# Swapping side chains on a minibinder for an ASCH domain

One leucine stood out on the target, an ASCH domain-containing protein from Nitrososphaerota. It lay on a strand near acidic residues, with four side chains of the starting 93-residue minibinder gathered around it. All structures and binding outcomes here came from computation, and none was measured.

Target: MRRIIRFKPEYLDLILKGLKTSTIRPGDGGEYAKELILTDGNRRIAAELLAVEVMTLREAVNTRYRLEGYSSPEELYQSIKKIYNSLGPDDPVTIIHFDPKT

Starting binder: MTLRVVELSQGGFVNLVRSDEDYARRFMEIAKRFFSSPPEGLERILEAEGFEAAYDDGQVLVAFRGSRLAILQVPPEASPESYLEEAIEAFNQ

The predicted pose of the binder on its target:
Amino acid sequence: MRRIIRFKPEYLDLILKGLKTSTIRPGDGGEYAKELILTDGNRRIAAELLAVEVMTLREAVNTRYRLEGYSSPEELYQSIKKIYNSLGPDDPVTIIHFDPKT
Amino acid sequence: MTLRVVELSQGGFVNLVRSDEDYARRFMEIAKRFFSSPPEGLERILEAEGFEAAYDDGQVLVAFRGSRLAILQVPPEASPESYLEEAIEAFNQ
């Protein structure tokens, strides 16, 4: 069974360019299916889950922003707050590391 | 794939990922793009412990052996070397 992960179209663009290799989701994220479908609602990309991490949002933003396709922690933090406006810096997040199949 | 997160006694934590060797190697190719080789002293310790590859960006150390990844994160201003003994112990359990 494959897990579907939804992204904004611009994030899927970064993924296809190899500039974004992970995504941050609220919570300590459940079961970890190896096969993924990455989608923006129009495009569908098969991918494989290579690794998972759990930490606070603060820890993730400060150390994983480059893998998220951002040039600074602050830019990543602001984008996450727009998506998950109730998520605080000490809340747990799951980082999903993936490799697209081309 | 399984995940175990271990908080270290001095602060910091390790995400321990078990999957398979092919996935661990592919993750290390990604780590190579965003991180660099660890300092010489740290690299020697990791090689002596049998790790196949390691990458570091000052606060985060990524290493793998076989089908297992370890992703160590230390507090700001800390050095991974100070946490390595405890992190390796966690990895080996």
């Amino acid at each position: 069974m494959r897990r579907i992960i939804r992204f904004k179209p611009e994030y899927l663009d970064l993924i296809l360019k190899g500039l974004k290799t992970s995504t941050i989701r609220p919570g300590d994220g459940g079961e970890y299916a190896k096969e993924l479908i990455l989608t923006d609602g129009n495009r569908r990309i098969a991918a494989e889950l290579l690794a998972v991490e759990v930490m606070t949002l603060r820890e993730a933003v400060n150390t994983r922003y480059r893998l998220e396709g951002y040039s600074s922690p602050e830019e990543l933090y602001q984008s996450i707050k727009k998506i998950y406006n109730s998520l605080g810096p000490d809340d747990p997040v799951t980082i999903i590391h993936f490799d697209p199949k081309t | 794939m399984t995940l175990r997160v271990v908080e270290l006694s001095q602060g910091g934590f390790v995400n321990l990922v078990r999957s398979d060797e092919d996935y661990a190697r592919r993750f290390m190719e990604i780590a190579k793009r965003f991180f660099s080789s660890p300092p010489e002293g740290l690299e020697r310790i990791l090689e002596a412990e049998g790790f196949e590859a390691a990458y570091d960006d000052g606060q985060v150390l990524v290493a793998f052996r076989g089908s297992r990844l370890a992703i160590l994160q230390v507090p700001p201003e800390a050095s991974p070397e100070s946490y390595l003994e405890e992190a390796i112990e966690a990895f080996n359990q």

That leucine was target L50, touched by binder M1, Y23, R26 and F27. Each candidate was built on and compared with the best design so far, called the reference.

## F to E at position 34, I to F at position 71

These swaps, in the binder's first helix and fifth strand, sent computed binding sharply down. Binder F34 had packed against target T21, R66 and L67, whereas glutamate reached only L67. The larger F71 added target A51 to its contact with E53, but binder F27 lost A51 and two hydrogen bonds disappeared elsewhere. Either swap could have been responsible.

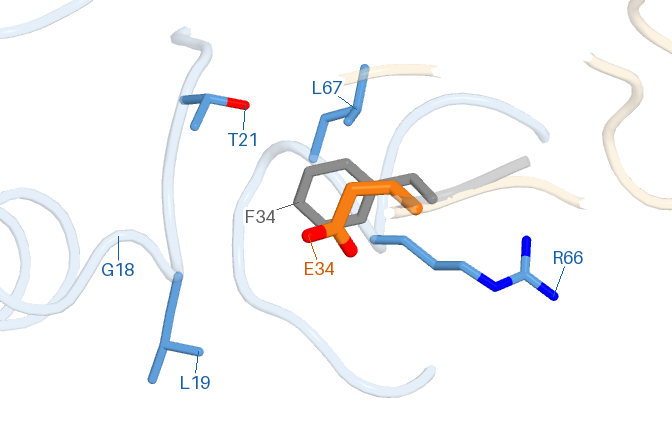
F to E at position 34 near target T21, R66 and L67, with the old side chain gray, the new one orange and target residues blue. Only one of the repeated predictions is pictured each time, with dashes for its possible hydrogen bonds; the description keeps to bonds found in a majority of the models.

## M to V at position 1, L to G at position 69

Shortening both side chains was predicted to weaken binding greatly, and no reliable pose emerged. Binder M1, in a loop, had lain across target L49, L50 and A51, while L69, on the fifth strand, grazed the last two. Valine has less reach, and glycine may have destabilized the strand.

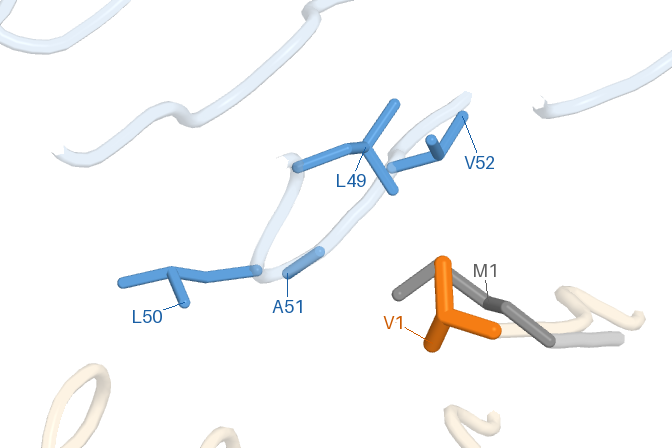
M to V at position 1, laid onto the earlier pose beside target L49, L50 and A51.

## N to F at position 15, F to W at position 34

The two larger aromatics were computed to be very unfavorable, leaving the binder's placement uncertain. On its second strand, N15 had hydrogen-bonded to the backbone of target V54, which a phenylalanine side chain cannot do. Tryptophan may also have crowded the space beside target T21, R66 and L67.

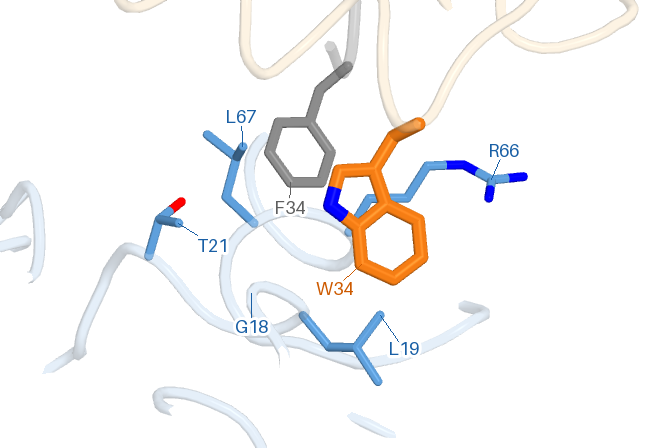
F to W at position 34, with target T21, R66 and L67.

## Y to R at position 23, F to R at position 64

With these two arginines, computed binding went up, and the candidate became the reference. In the binder's first helix, Y23 had hydrogen-bonded to target E48. R23 formed salt bridges with both E35 and E48 and a hydrogen bond to the L49 backbone, while still touching L50. A long, positive side chain plausibly suited this acidic patch despite nearby target K34. Binder position 64, on the fourth strand, had no consistent contact before or after, though its contribution was not separated out.

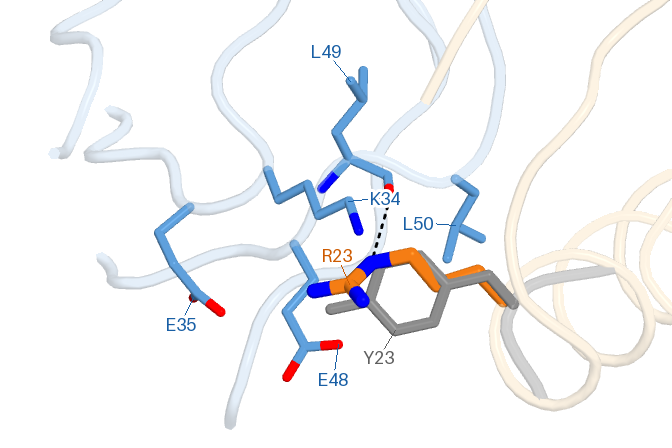
Y to R at position 23 among target K34, E35, E48, L49 and L50.

## N to Y at position 15, F to Y at position 27

This pair of tyrosines was predicted to weaken binding considerably. Binder Y15 kept the contacts with target E53 and V54. In the first helix, Y27 retained target L50 and H97 but lost A51, and binder L3 and F13 also shed strand contacts. The added hydroxyl at 27 may have fitted poorly against a largely nonpolar surface.

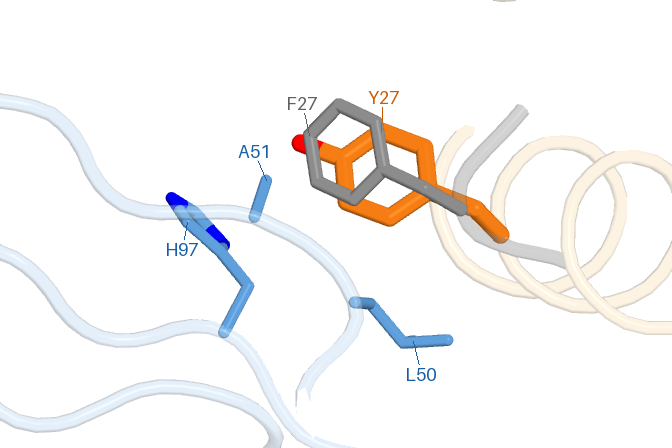
F to Y at position 27 beside target L50, A51 and H97.

## S to P at position 79, Y to R at position 83

These swaps left computed binding essentially unchanged and were not kept. They sat in a binder loop and the third helix, where neither old nor new residues touched the target consistently.

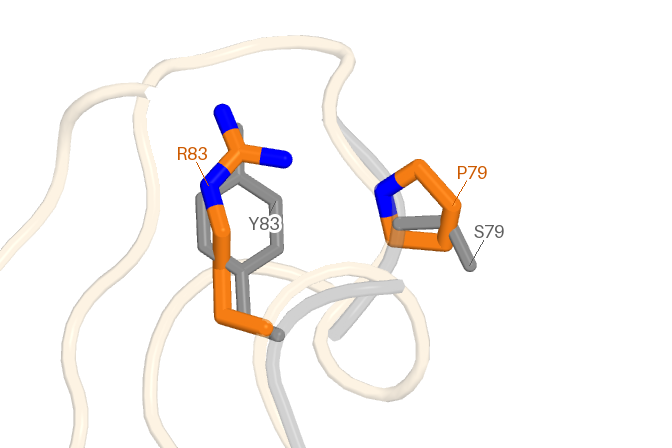
S to P at position 79 and Y to R at position 83, with no target residue close enough to draw.

## R to Y at position 26, I to V at position 71

Computed binding fell steeply with this pair, and the model found no dependable pose. From the binder's first helix, R26 had made salt bridges to target E48 and D99, which neutral tyrosine cannot replace. That seemed the likelier cause, although valine also shortened the side chain that had rested on target E53.

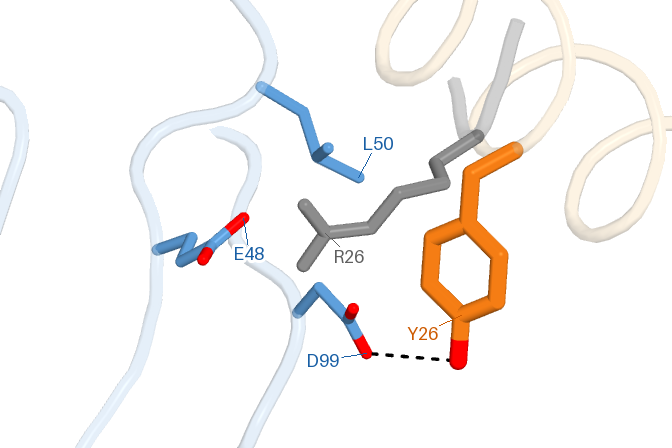
R to Y at position 26, with target E48, L50 and D99.

## R to E at position 44, Q to N at position 73

The charge reversal and shorter amide were computed to be about neutral, so the reference stayed. Binder position 44, in the second helix, made no lasting contact. On the fifth strand, N73 kept the hydrogen bond to target R64 but lost glutamine's hydrogen bond and packing with T63, suggesting those were dispensable.

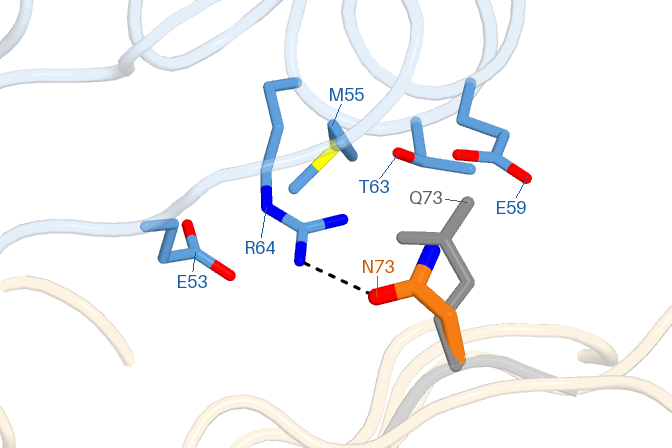
Q to N at position 73 near target T63 and R64.

## F to Y at position 27, L to R at position 69

Together, these more polar residues were computed to be strongly unfavorable, with no trustworthy pose. Binder F27 and L69 had both faced target L50 and A51. Placing a hydroxyl and a charge against that hydrophobic stretch probably carried a cost for shedding water.

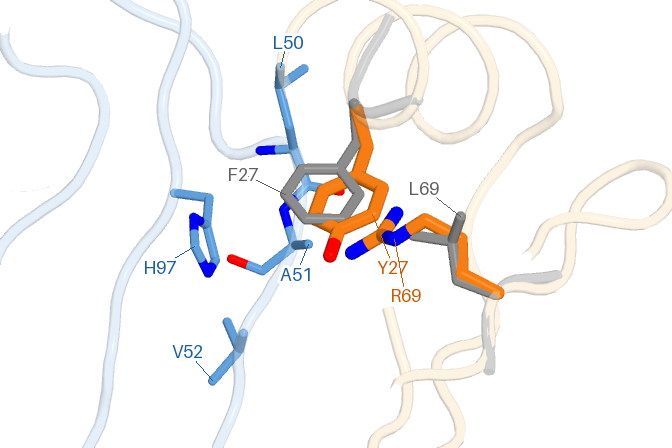
F to Y at position 27 and L to R at position 69, laid onto the earlier pose by target L50, A51 and H97.

## L to M at position 3, V to I at position 5

Two conservative swaps on the binder's first strand brought computed binding down. L3 had covered target V52, E53 and V54, and methionine lost E53. Position 5 only brushed V54 with either residue. Branched leucine may have fitted the strand better than flexible methionine.

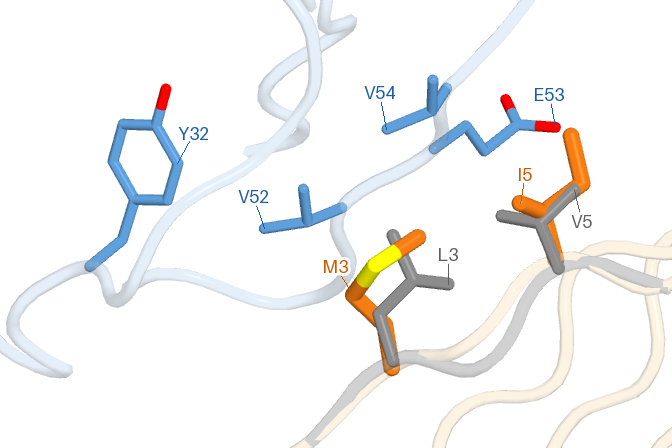
L to M at position 3 and V to I at position 5 along target V52, E53 and V54.

## F to H at position 13, A to M at position 31

This combination was predicted to strengthen binding and became the reference, retaining both earlier arginines. On the binder's second strand, F13 had packed against target M55 and E59. Histidine kept M55 and hydrogen-bonded to E59, offering the carboxylate a polar partner. In the first helix, M31 reached target L67, a hydrophobic contact alanine had lacked. Binder Q73 meanwhile shifted from target T63 to E59. Either swap, or both, could have supplied the gain.

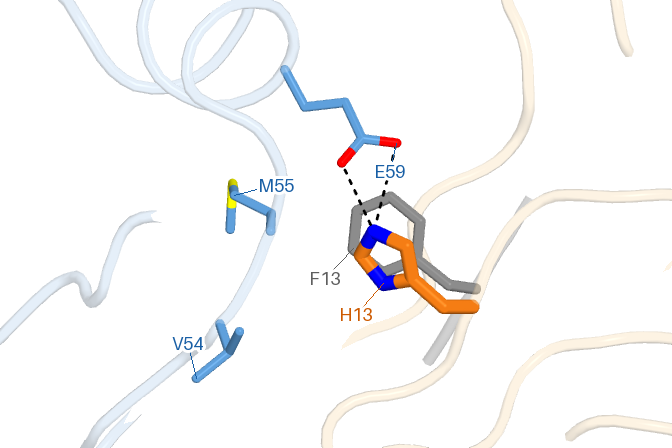
F to H at position 13 beside target M55 and E59.

## R to I at position 23, F to E at position 34

Computed binding held roughly level with these first-helix swaps, and they were not adopted. Binder I23 touched only target L50, losing arginine's salt bridges, while E34 again touched only L67. An unfavorable approach between binder D22 and target E48 vanished, but the contacts did not really explain the tolerance. Neither R23 nor F34 appeared indispensable in this background.

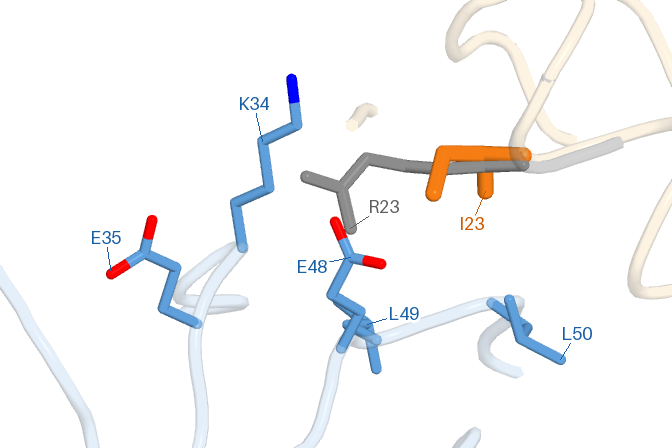
R to I at position 23, with target E35, E48 and L50.

## R to Q at position 23, A to Y at position 70

Here computed binding went down. Binder Q23 kept target L50 and the hydrogen bond to the L49 backbone, but lost both salt bridges. Since the isoleucine candidate had tolerated that loss, charge alone was an unlikely explanation. Binder Y70 made no stable target contact, though its bulk may have disturbed the fifth strand.

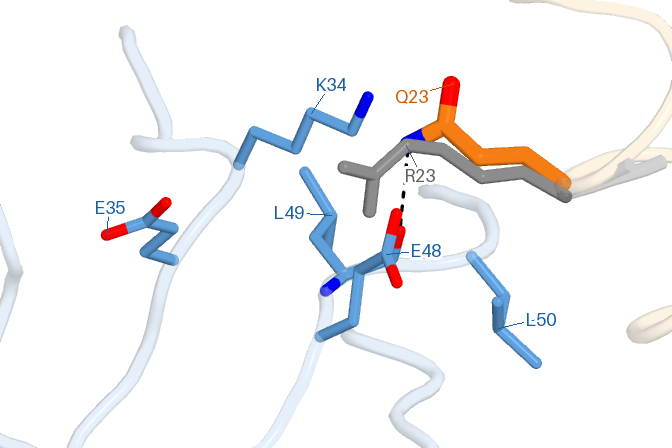
R to Q at position 23 near target E35, E48, L49 and L50.

## Q to T at position 59, Q to Y at position 73

Replacing these glutamines on the binder's fourth and fifth strands was predicted to weaken binding. The shorter T59 hardly reached target T63. Binder Y73 packed against target E59 and T63 but lost the hydrogen bond to R64, which the extra packing perhaps failed to offset.

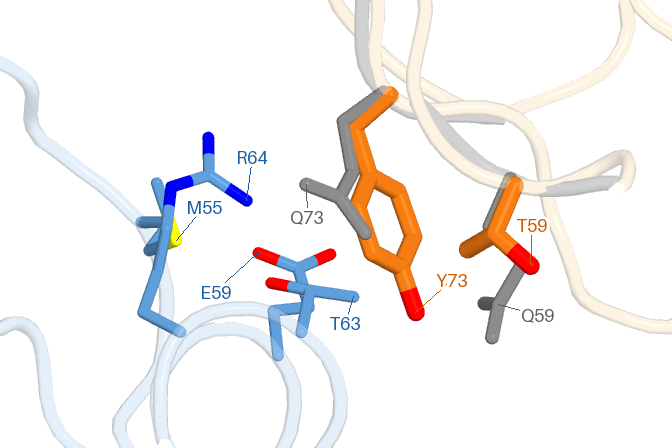
Q to Y at position 73 and Q to T at position 59, with target E59, T63 and R64.

## D to L at position 20, F to M at position 35

These two loop swaps drove computed binding far down and left the pose unresolved. In the reference, binder D20 only skimmed target K34, and F35 only skimmed T63. Such light contacts did not explain the drop, which may have reflected changes in the binder's own shape.

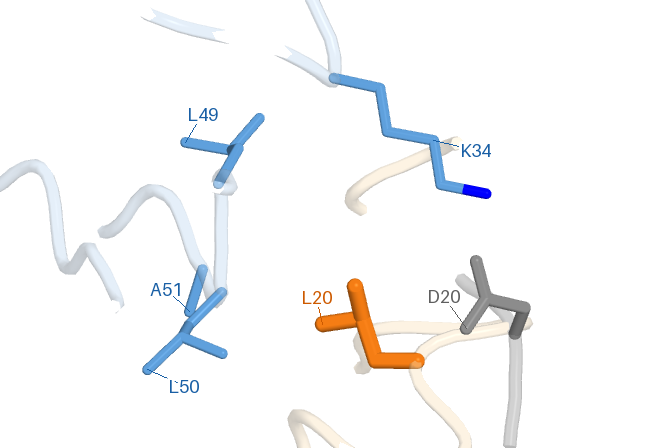
D to L at position 20 near target K34.

## F to L at position 27, Q to R at position 73

This candidate was computed to be highly unfavorable. Binder L27, like tyrosine earlier, kept target L50 and H97 but missed A51. Binder R73 gained a salt bridge to target E59 while losing the hydrogen bond to R64, and binder N15 lost its bond to the target V54 backbone. One new salt bridge apparently could not offset the disturbed fit.

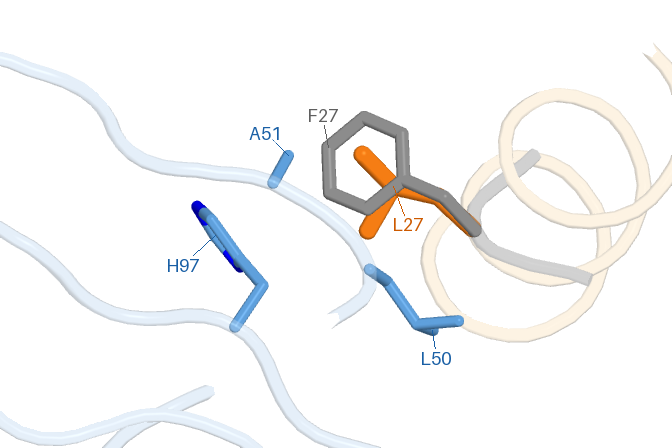
F to L at position 27 against target L50, A51 and H97.

## What this target wanted

The best design carried four swaps: Y to R at position 23, F to R at position 64, F to H at position 13 and A to M at position 31. Its predicted binding was far stronger than the starting binder's, with a confidently modelled interface.

Final binder: MTLRVVELSQGGHVNLVRSDEDRARRFMEIMKRFFSSPPEGLERILEAEGFEAAYDDGQVLVARRGSRLAILQVPPEASPESYLEEAIEAFNQ

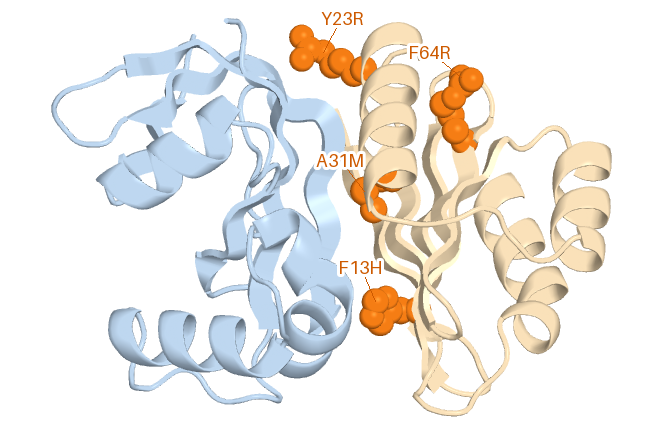
The final complex, with the target pale blue, the binder pale orange and the changed side chains as orange spheres.

Because swaps came in pairs, single-position preferences remained inferences. The predictions favored hydrophobic cover along the target strand from L49 to V54, supplied by binder M1, L3 and F27, with N15 bonding to the backbone. Every candidate that replaced F27 fared much worse.

Around that core, they favored binder R26 against target E48 and D99, a hydrogen-bonding ring at 13 facing target E59, methionine at 31 on target L67, and an amide at 73 for target R64. Binder R23 complemented target E35 and E48, although both it and F34 proved replaceable in one candidate.

The predictions argued against shrinking or adding polarity to the side chains facing target L50 and A51, removing the charge at binder position 26, putting aromatics at 15, and assuming that lightly contacting loops were free to change.